The target was a glutaredoxin family protein from Actinomadura logoneensis.

Target sequence: MLGKPGCHLCDVAREVILRVVADEGVRFEERDITRDEELHREYWEQIPVTLVNGVQTDYWRVNEKRLRAAIAKRRS

Starting antibody Fv, with the heavy (H:) and light (L:) chains each numbered sequentially: VH: QVQLQESGPGLVKPSQTLSLTCTVSAYSFSPLYYWNWIRQHPGKGLEWIGYIDLDGTTRYNPSLKSRVTISRDTSKNQFSLKLSSVTAADTAVYYCARLDKATVKHSWGQGTTLTVSS VL: DIQMTQSPSSLSASVGDRVTITCRASQNILHQLAWYQQKPGKVPKPLIYSADELESGVPSRFSGSGSGTDFTLTISSLQPEDVATYFCHQFFRPPQTFGAGTKLELK

Modelled complex:
């Protein structure tokens, strides 16, 4: 997930992602875009940005059904 | 439930600046919202003009950028559109609309007709 | 800029027919697409948000599907009150853009 400190939508999205990754047994990584000029320039209007193995799946919010489908697709 | 209402002069002469106001009810200014202006030309489709957010950050359609200013007055629950140097091509129904980033839903005003005529 | 190609531009169908309207984005817009219904002299009414989620109060005969570049609005059984023009709207990146519209009429 790409986000920043103090982002309410990021907090909501994180709760969904943590639940899904616990169930699916996959790793979760979060990055702060304010510490990377390239990420900030590309994503600052879209945070939180959700990616599965580097492929963007969502932004602003996380749809749990879509996230589970994206994880399943990457495992097969 | 948020309600938006456009208001403006109805008629503007060529080369003048049009000025429209969107009044927002139910107290809805939030960093999660984009406040949009969108117009619909007679017998044609919809055109996005631009938006403003709570921080005052604006984005404009490149086709209009040199003529457009969007501003807000949170004390009056209003945001406004100014379009300079108007021509007959600017005749349209003008809508204001809110995008809620948390729900990904749009709420539209009722529209106000603006005619550019001599 | 993201171009939205909507088809067909017009459509005639009978009550009870399954109606399908499509929008194609010139680049990946994930799920950041809305569908609207507009009747003459009225404001666009939201039907579908986030590509496939039904707006509150919208009849269940309306549905949306697709992601990425190809999106579909479906009316499972056309009703007389569904006569309108339908638009898609991408808000993935500015400038936001709309499909040209599909005018739906009864046979």

All structures and changes in binding were predicted by computation, and none was checked by measurement.

## Candidate 1

The first candidate combined H:Y34F, H:L54F and L:Q32F. H:Tyr34 had packed against the target's Trp60 (target residues carry no prefix), and H:Leu54 had no steady contact. L:Gln32 had rested on Tyr59 and hydrogen-bonded to its backbone.

The predicted outcome for engagement of the target was an improvement, and these swaps entered the baseline, the best design so far. H:Phe34 stayed on Trp60, H:Phe54 made no lasting contact, and L:Phe32 lay against both Tyr59 and Trp60. Added aromatic packing may have outweighed the lost hydrogen bond, although no swap was tested alone.

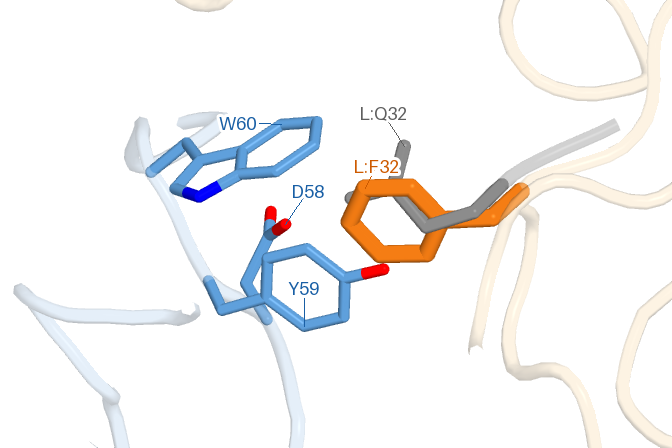
L:Q32F beside Asp58, Tyr59 and Trp60, with the old side chain gray, the new one orange and target residues blue. Dashes in these pictures mark polar contacts in a single prediction; some don't hold up in repeat predictions, and the text doesn't count them.

## Candidate 2

H:K101Y was paired with L:F92L. H:Lys101, in CDR-H3, had packed against Leu9 and Trp60, while L:Phe92, in CDR-L3, had lain on Tyr59 and bonded to it through the backbone.

Against the baseline, the pair was predicted to leave a far poorer binder. No reliable pose emerged, so new contacts could not be read, and either swap might have been responsible.

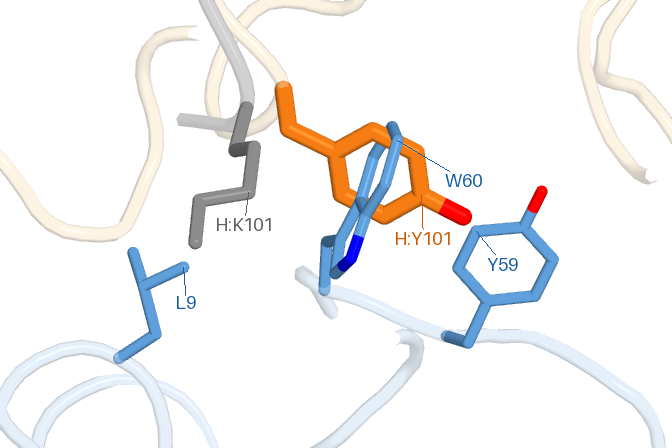
H:K101Y laid onto the baseline pose, with Leu9, Tyr59 and Trp60.

## Candidate 3

H:K101F alone replaced the lysine that lay against Leu9 and Trp60.

This variant, set against the baseline, was computed to be a much weaker binder, and it too lacked a trustworthy pose. Lysine offers a long, slender, flexible chain with a charged tip, and a rigid ring probably could not take its place. The same problem could have accounted for candidate 2.

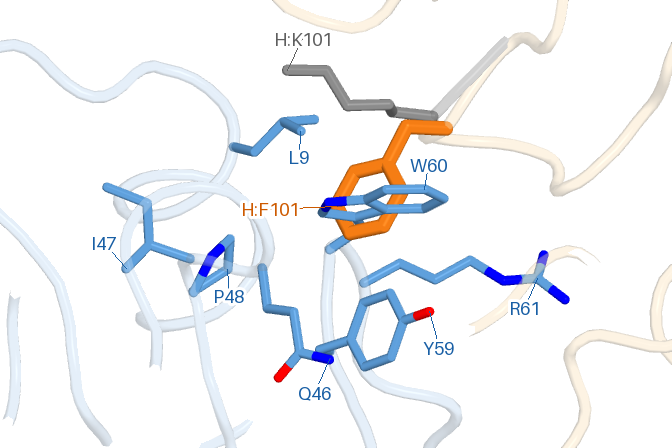
H:K101F laid onto the baseline pose, among target residues including Leu9, Ile47 and Trp60.

## Candidate 4

Next came H:F34Y, H:D55S and L:F32H. H:Phe34 had touched Trp60, L:Phe32 had touched Tyr59 and Trp60, and H:Asp55 had no regular partner.

With these swaps, recognition of the target was expected to deteriorate. Both new rings kept the same partners and H:Ser55 found none, while H:Thr57 lost its packing on Trp44. More polar rings may have suited the aromatic patch less well, but the effects could not be separated.

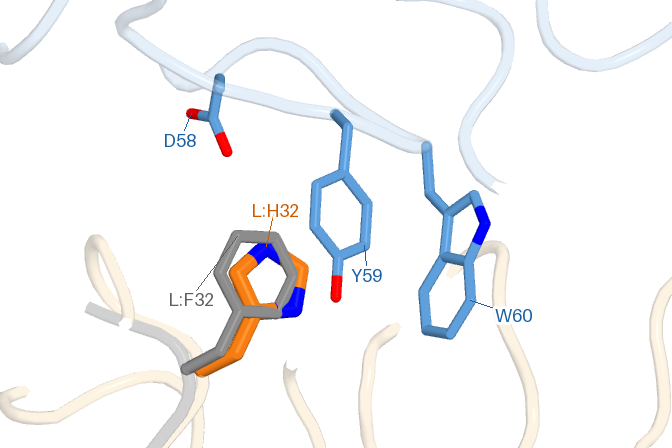
L:F32H beside Asp58, Tyr59 and Trp60.

## Candidate 5

This candidate carried H:P31E and H:A102S. H:Pro31 had made no steady contact, and H:Ala102 had only grazed Leu9 and Arg61.

In predicted binding, it was about on par with the baseline and was not kept. H:Glu31 brushed Gly6, and H:Ser102 remained as marginal as the alanine, consistent with both lying at the rim of the interface.

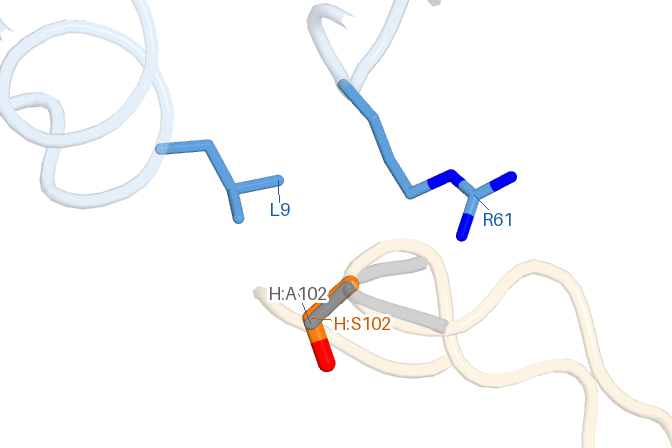
H:A102S near Leu9 and Arg61.

## Candidate 6

H:D53N and H:D55S replaced neighboring aspartates in CDR-H2, neither of which had held a contact with the target.

Computationally, the candidate bound favorably compared with the baseline, and both swaps were carried forward. H:Asn53 hydrogen-bonded to Glu45 and packed on Trp44, as H:Ser55 and H:Phe54 now also did. H:Phe34 reached Glu45 and H:Val104 reached Arg61, although L:Glu53 lost a salt bridge to Arg66. Removing negative charge probably let the loop settle beside the acidic Glu45, where asparagine could donate a hydrogen bond that aspartate could not.

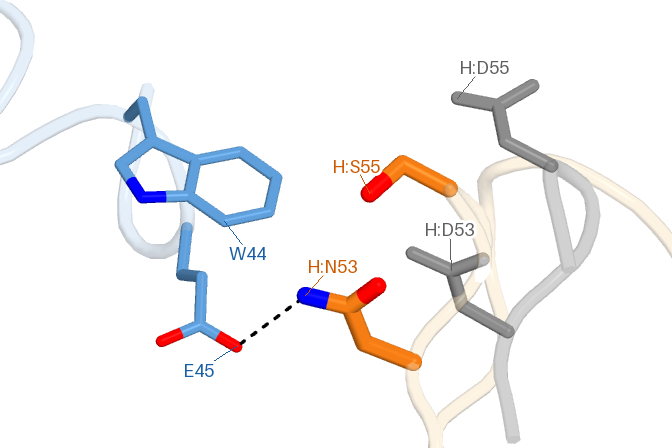
H:D53N and H:D55S beside Trp44 and Glu45.

## Candidate 7

L:F92Y added a hydroxyl to the ring that had packed on Tyr59, at a position also bonded to that residue through the backbone.

The predicted outcome was essentially no change, and the baseline stood. L:Tyr92 kept those contacts and added a hydrogen bond to Gln56. Such a bond may do little more than replace one to water.

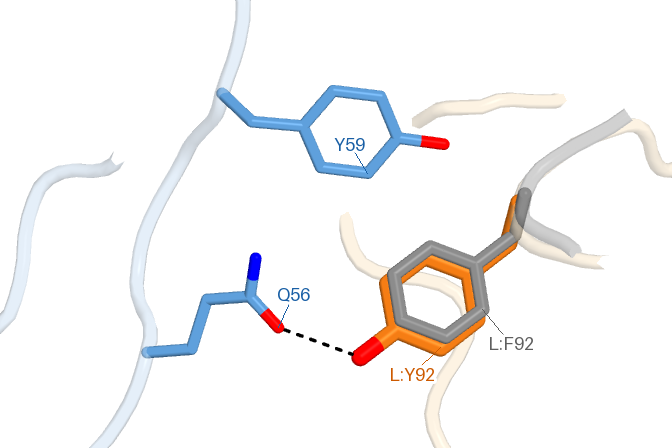
L:F92Y with Gln56 and Tyr59.

## Candidate 8

H:L32V, H:F34L and H:K101S each shortened a side chain. H:Leu32 had touched Leu9, H:Phe34 had touched Glu45 and Trp60, and H:Lys101 had spanned Leu9 and Trp60.

Together they were predicted to leave a much poorer binder than the baseline. H:Val32 still met Leu9, but H:Leu34 and H:Ser101 kept only Trp60. H:Asn53 lost its bond to Glu45, and H:Phe54 and H:Ser55 left Trp44. The smaller residues apparently underfilled the interface and loosened the adjoining CDR-H2.

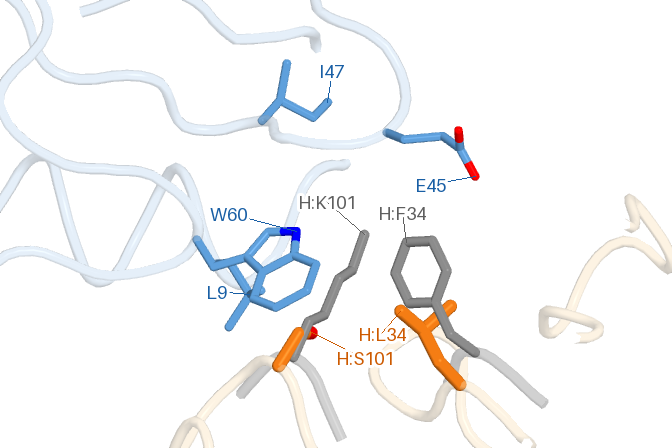
H:K101S and H:F34L with Leu9, Glu45, Ile47 and Trp60.

## Candidate 9

H:P31E was tried by itself, replacing the CDR-H1 proline that had no steady partner.

The variant was modelled as a stronger binder and became the baseline. H:Glu31 had no steady partner either, so the contacts did not explain the gain. The same swap had been neutral alongside H:A102S in an earlier background, so its benefit may have depended on context.

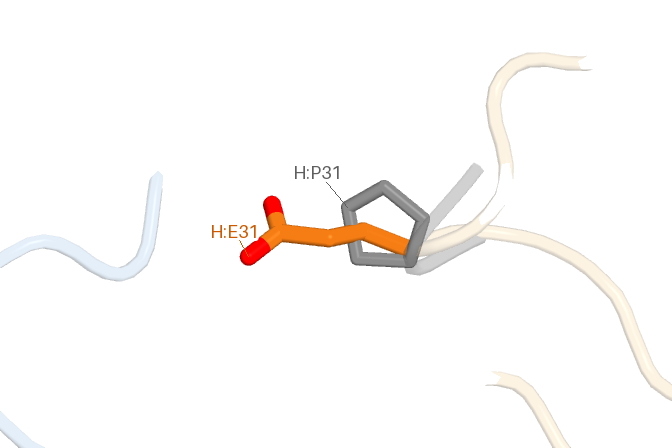
H:P31E, with no target residue close enough to be drawn.

## Candidate 10

H:N53M was combined with L:F32Y, L:E53N and L:F92Y. H:Asn53 had engaged Trp44 and Glu45, L:Phe32 had packed on Tyr59 and Trp60, L:Glu53 had formed a salt bridge with Arg61, and L:Phe92 had held Tyr59.

Recognition of the target was expected to deteriorate sharply. H:Met53 kept Trp44 but lost the bond to Glu45, L:Asn53 lost the salt bridge, and L:Tyr32 left Trp60. The tyrosines added hydrogen bonds, L:Tyr32 to the backbone of Tyr59 and L:Tyr92 to Gln46 and Gln56. These evidently did not compensate, perhaps because the lost polar contacts involved charged partners.

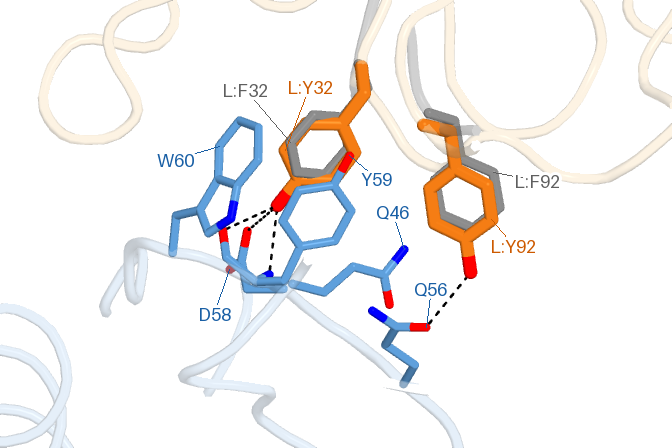
L:F92Y and L:F32Y among Gln46, Gln56, Asp58, Tyr59 and Trp60.

## Candidate 11

H:N53Y alone replaced the asparagine that had packed on Trp44 and hydrogen-bonded to Glu45.

In predicted binding, the swap made the candidate inferior to the baseline. H:Tyr53 touched both residues but made no hydrogen bond, while H:Tyr51 lost its packing on Glu45 and H:Phe54 left Trp44. The position seemed to need a compact hydrogen-bond donor, which extra surface did not replace.

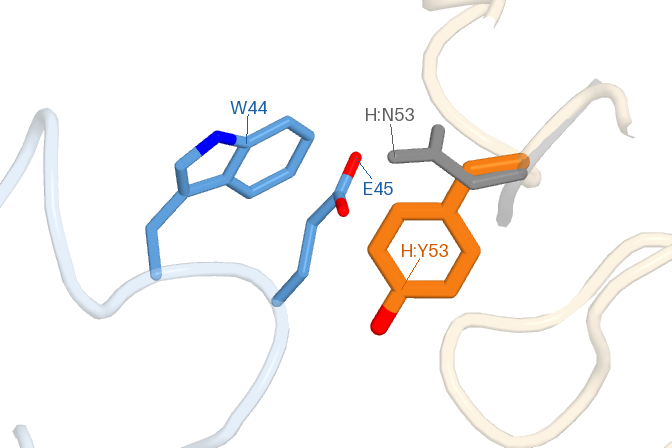
H:N53Y beside Trp44 and Glu45.

## Candidate 12

This candidate joined H:F34L, H:N53L, L:F91L and L:F92S. H:Phe34 had packed on Glu45 and Trp60, and H:Asn53 had engaged Trp44 and Glu45. Both light-chain phenylalanines had bonded to Tyr59 through the backbone, with L:Phe92 also packing on it.

Computationally, it bound very unfavorably compared with the baseline. Both heavy-chain leucines lost Glu45, and CDR-H2 largely released Trp44. L:Leu91 merely skimmed Tyr59 and Trp60, while L:Ser92 kept the backbone bond without the packing. Weakening both sides of the interface at once probably explained the size of the loss.

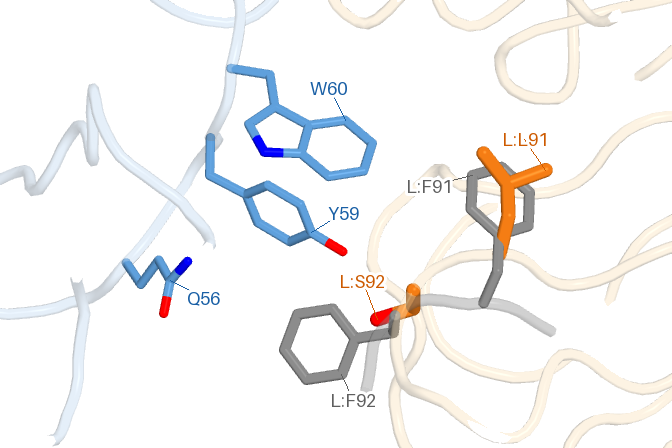
L:F92S and L:F91L with Gln56, Tyr59 and Trp60.

## Candidate 13

H:A102S and H:V104I were combined with the framework swap L:Y49A. H:Ala102 had grazed Leu9 and Arg61, H:Val104 had packed on Arg61, and L:Tyr49 had no steady contact.

The predicted outcome for engagement was little change, and the swaps were set aside. H:Ser102 stayed peripheral and H:Ile104 extended to Trp60, but L:Ser50 lost a hydrogen bond to Arg61. The gain and loss may have cancelled.

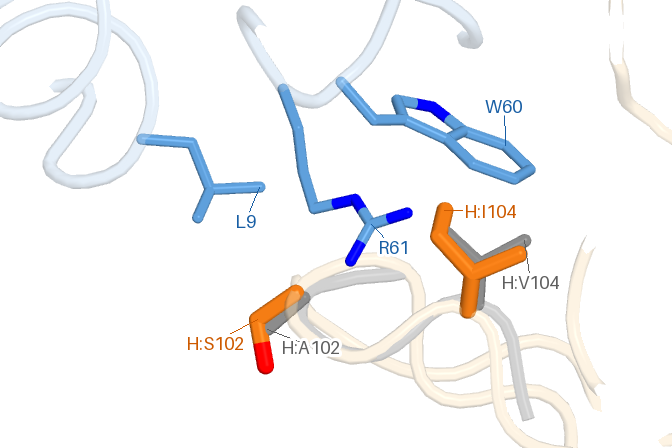
H:V104I and H:A102S with Leu9, Trp60 and Arg61.

## Candidate 14

H:Y51D replaced a CDR-H2 tyrosine that had both packed on Glu45 and hydrogen-bonded to it.

Against the baseline, this single swap was predicted to leave a far poorer binder. H:Asp51 made no lasting contact, and H:Asn53, H:Phe54 and H:Ser55 all lost their packing on Trp44. Aspartate removed a ring and a donor while bringing like charge near Glu45, which probably displaced the loop.

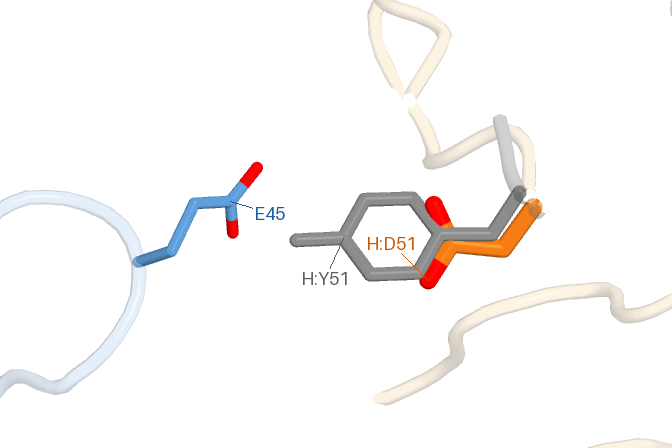
H:Y51D near Glu45.

## Candidate 15

H:V104I and L:Y49A were tried as a pair. The valine had rested on Arg61, and the tyrosine had no regular partner.

The variant was computed to be roughly equivalent to the baseline and was not adopted. Again H:Ile104 touched Trp60 and Arg61 while L:Ser50 lost its bond to Arg61. The match with candidate 13 suggested that H:A102S had contributed little there.

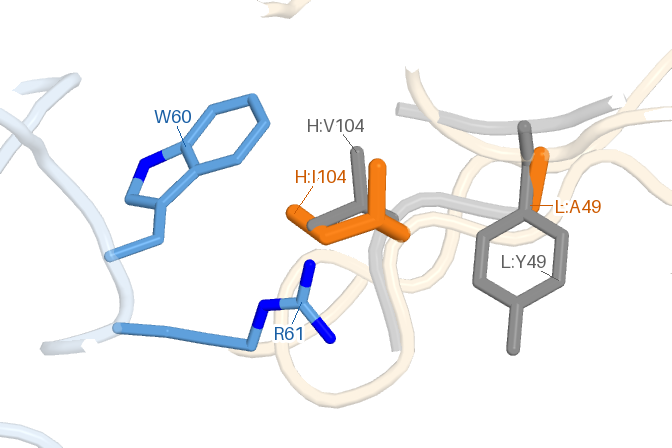
H:V104I and L:Y49A with Trp60 and Arg61.

## Candidate 16

H:T57Y, H:L99R and H:V104I changed residues that had packed on Trp44, Trp60 and Arg61, respectively.

Recognition was expected to continue about unaltered, and the baseline stayed. H:Tyr57 kept Trp44, H:Arg99 kept Trp60, and H:Ile104 added Trp60, while L:Ser50 again lost its bond to Arg61. Tyrosine and arginine can both lie against a tryptophan ring, which may explain why they were tolerated.

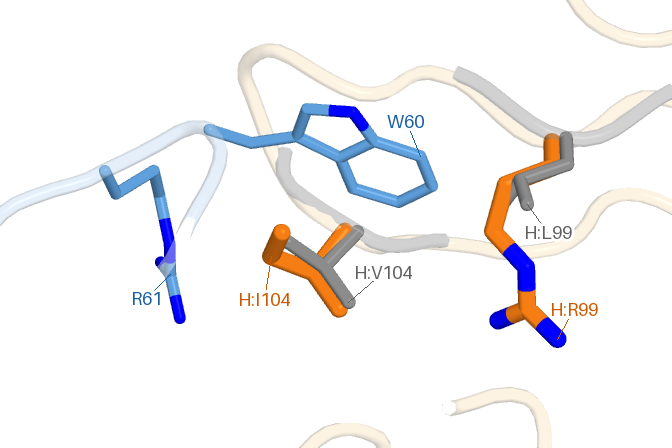
H:V104I and H:L99R beside Trp60 and Arg61.

## Candidate 17

H:F34L, H:N53D and L:L30V came together. H:Phe34 had touched Glu45 and Trp60, H:Asn53 had engaged Trp44 and Glu45, and L:Leu30 had packed on Gln56.

In predicted binding, the candidate was greatly inferior to the baseline. H:Leu34 kept only Trp60, H:Asp53 made no steady contact, and L:Val30 shifted to Thr57. H:Phe54 and H:Ser55 left Trp44. Repulsion between the restored aspartate and Glu45 was a likely contributor, as was the missing ring at H:34.

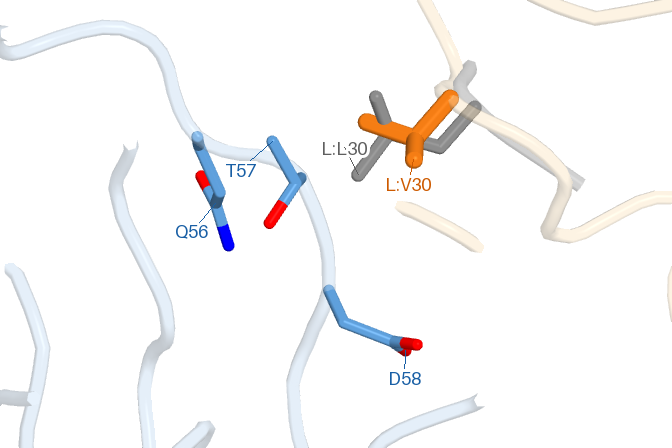
L:L30V beside Gln56, Thr57 and Asp58.

## Candidate 18

H:T57Y and H:L99R were combined with H:A102S and L:Y49A. H:Thr57 had packed on Trp44 and H:Leu99 on Trp60, while H:Ala102 had grazed Leu9 and Arg61 and L:Tyr49 had no steady contact.

Computationally, the candidate bound favorably compared with the baseline and replaced it. Each new residue had the same partners as its predecessor. H:Val104 gained Trp60, L:Phe32 lost it, and L:Ser50 lost its bond to Arg61. These shifts did not clearly explain the gain, and since every swap had appeared in a neutral candidate, the credit belonged to the combination.

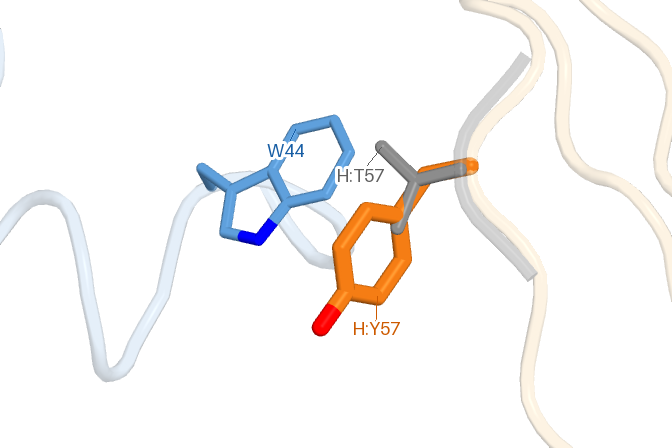
H:T57Y beside Trp44.

## The resulting design

Candidate 18 was the best overall, with a confidently modelled interface and predicted binding far better than that of the start. It carried H:P31E, H:Y34F, H:D53N, H:L54F, H:D55S, H:T57Y, H:L99R, H:A102S, L:Q32F and L:Y49A.

Final sequence: VH: QVQLQESGPGLVKPSQTLSLTCTVSAYSFSELYFWNWIRQHPGKGLEWIGYINFSGYTRYNPSLKSRVTISRDTSKNQFSLKLSSVTAADTAVYYCARRDKSTVKHSWGQGTTLTVSS VL: DIQMTQSPSSLSASVGDRVTITCRASQNILHFLAWYQQKPGKVPKPLIASADELESGVPSRFSGSGSGTDFTLTISSLQPEDVATYFCHQFFRPPQTFGAGTKLELK

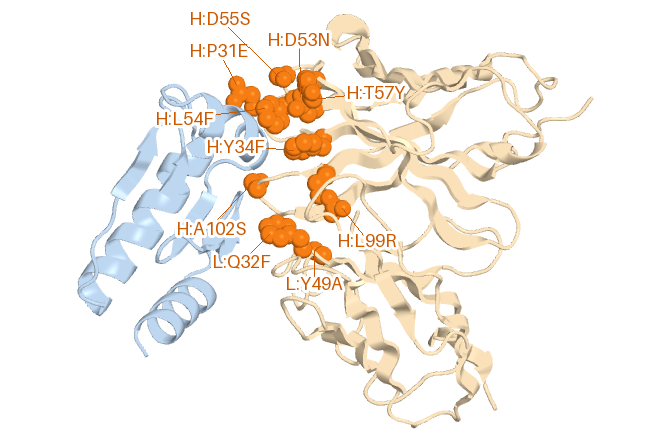
The whole final complex, with the target pale blue, the binder pale orange and side chains that differ from the start shown as orange spheres.

## What the target wanted

At Trp44 and Glu45, the predictions favored a CDR-H2 free of nearby negative charge. H:Tyr51 and the compact H:Asn53 hydrogen-bonded to Glu45, H:Arg59 supplied a salt bridge, and H:Phe54, H:Ser55 and H:Tyr57 packed on Trp44.

Around Tyr59 and Trp60, they favored aromatic rings at H:34, L:32, L:91 and L:92, with the last two bonding to Tyr59 through the backbone. The long, flexible H:Lys101 spanned Leu9 and Trp60, flanked by H:Leu32 on Leu9 and by H:Arg99 and H:Val104 on Trp60. The basic Arg61 and Arg66 were met by the acidic L:Glu53, and L:His31 bonded to Asp58 and Arg66, although neither residue was tested alone.

The clearest things to avoid, on these predictions, were aspartate at H:51, a ring at H:101 and tyrosine at H:53. Every candidate that gave up H:Asn53 or put leucine at H:34 fared worse, mostly alongside other swaps. Extra contacts at the rim brought little predicted benefit and did not make up for disturbing the hold on Trp44 and Glu45.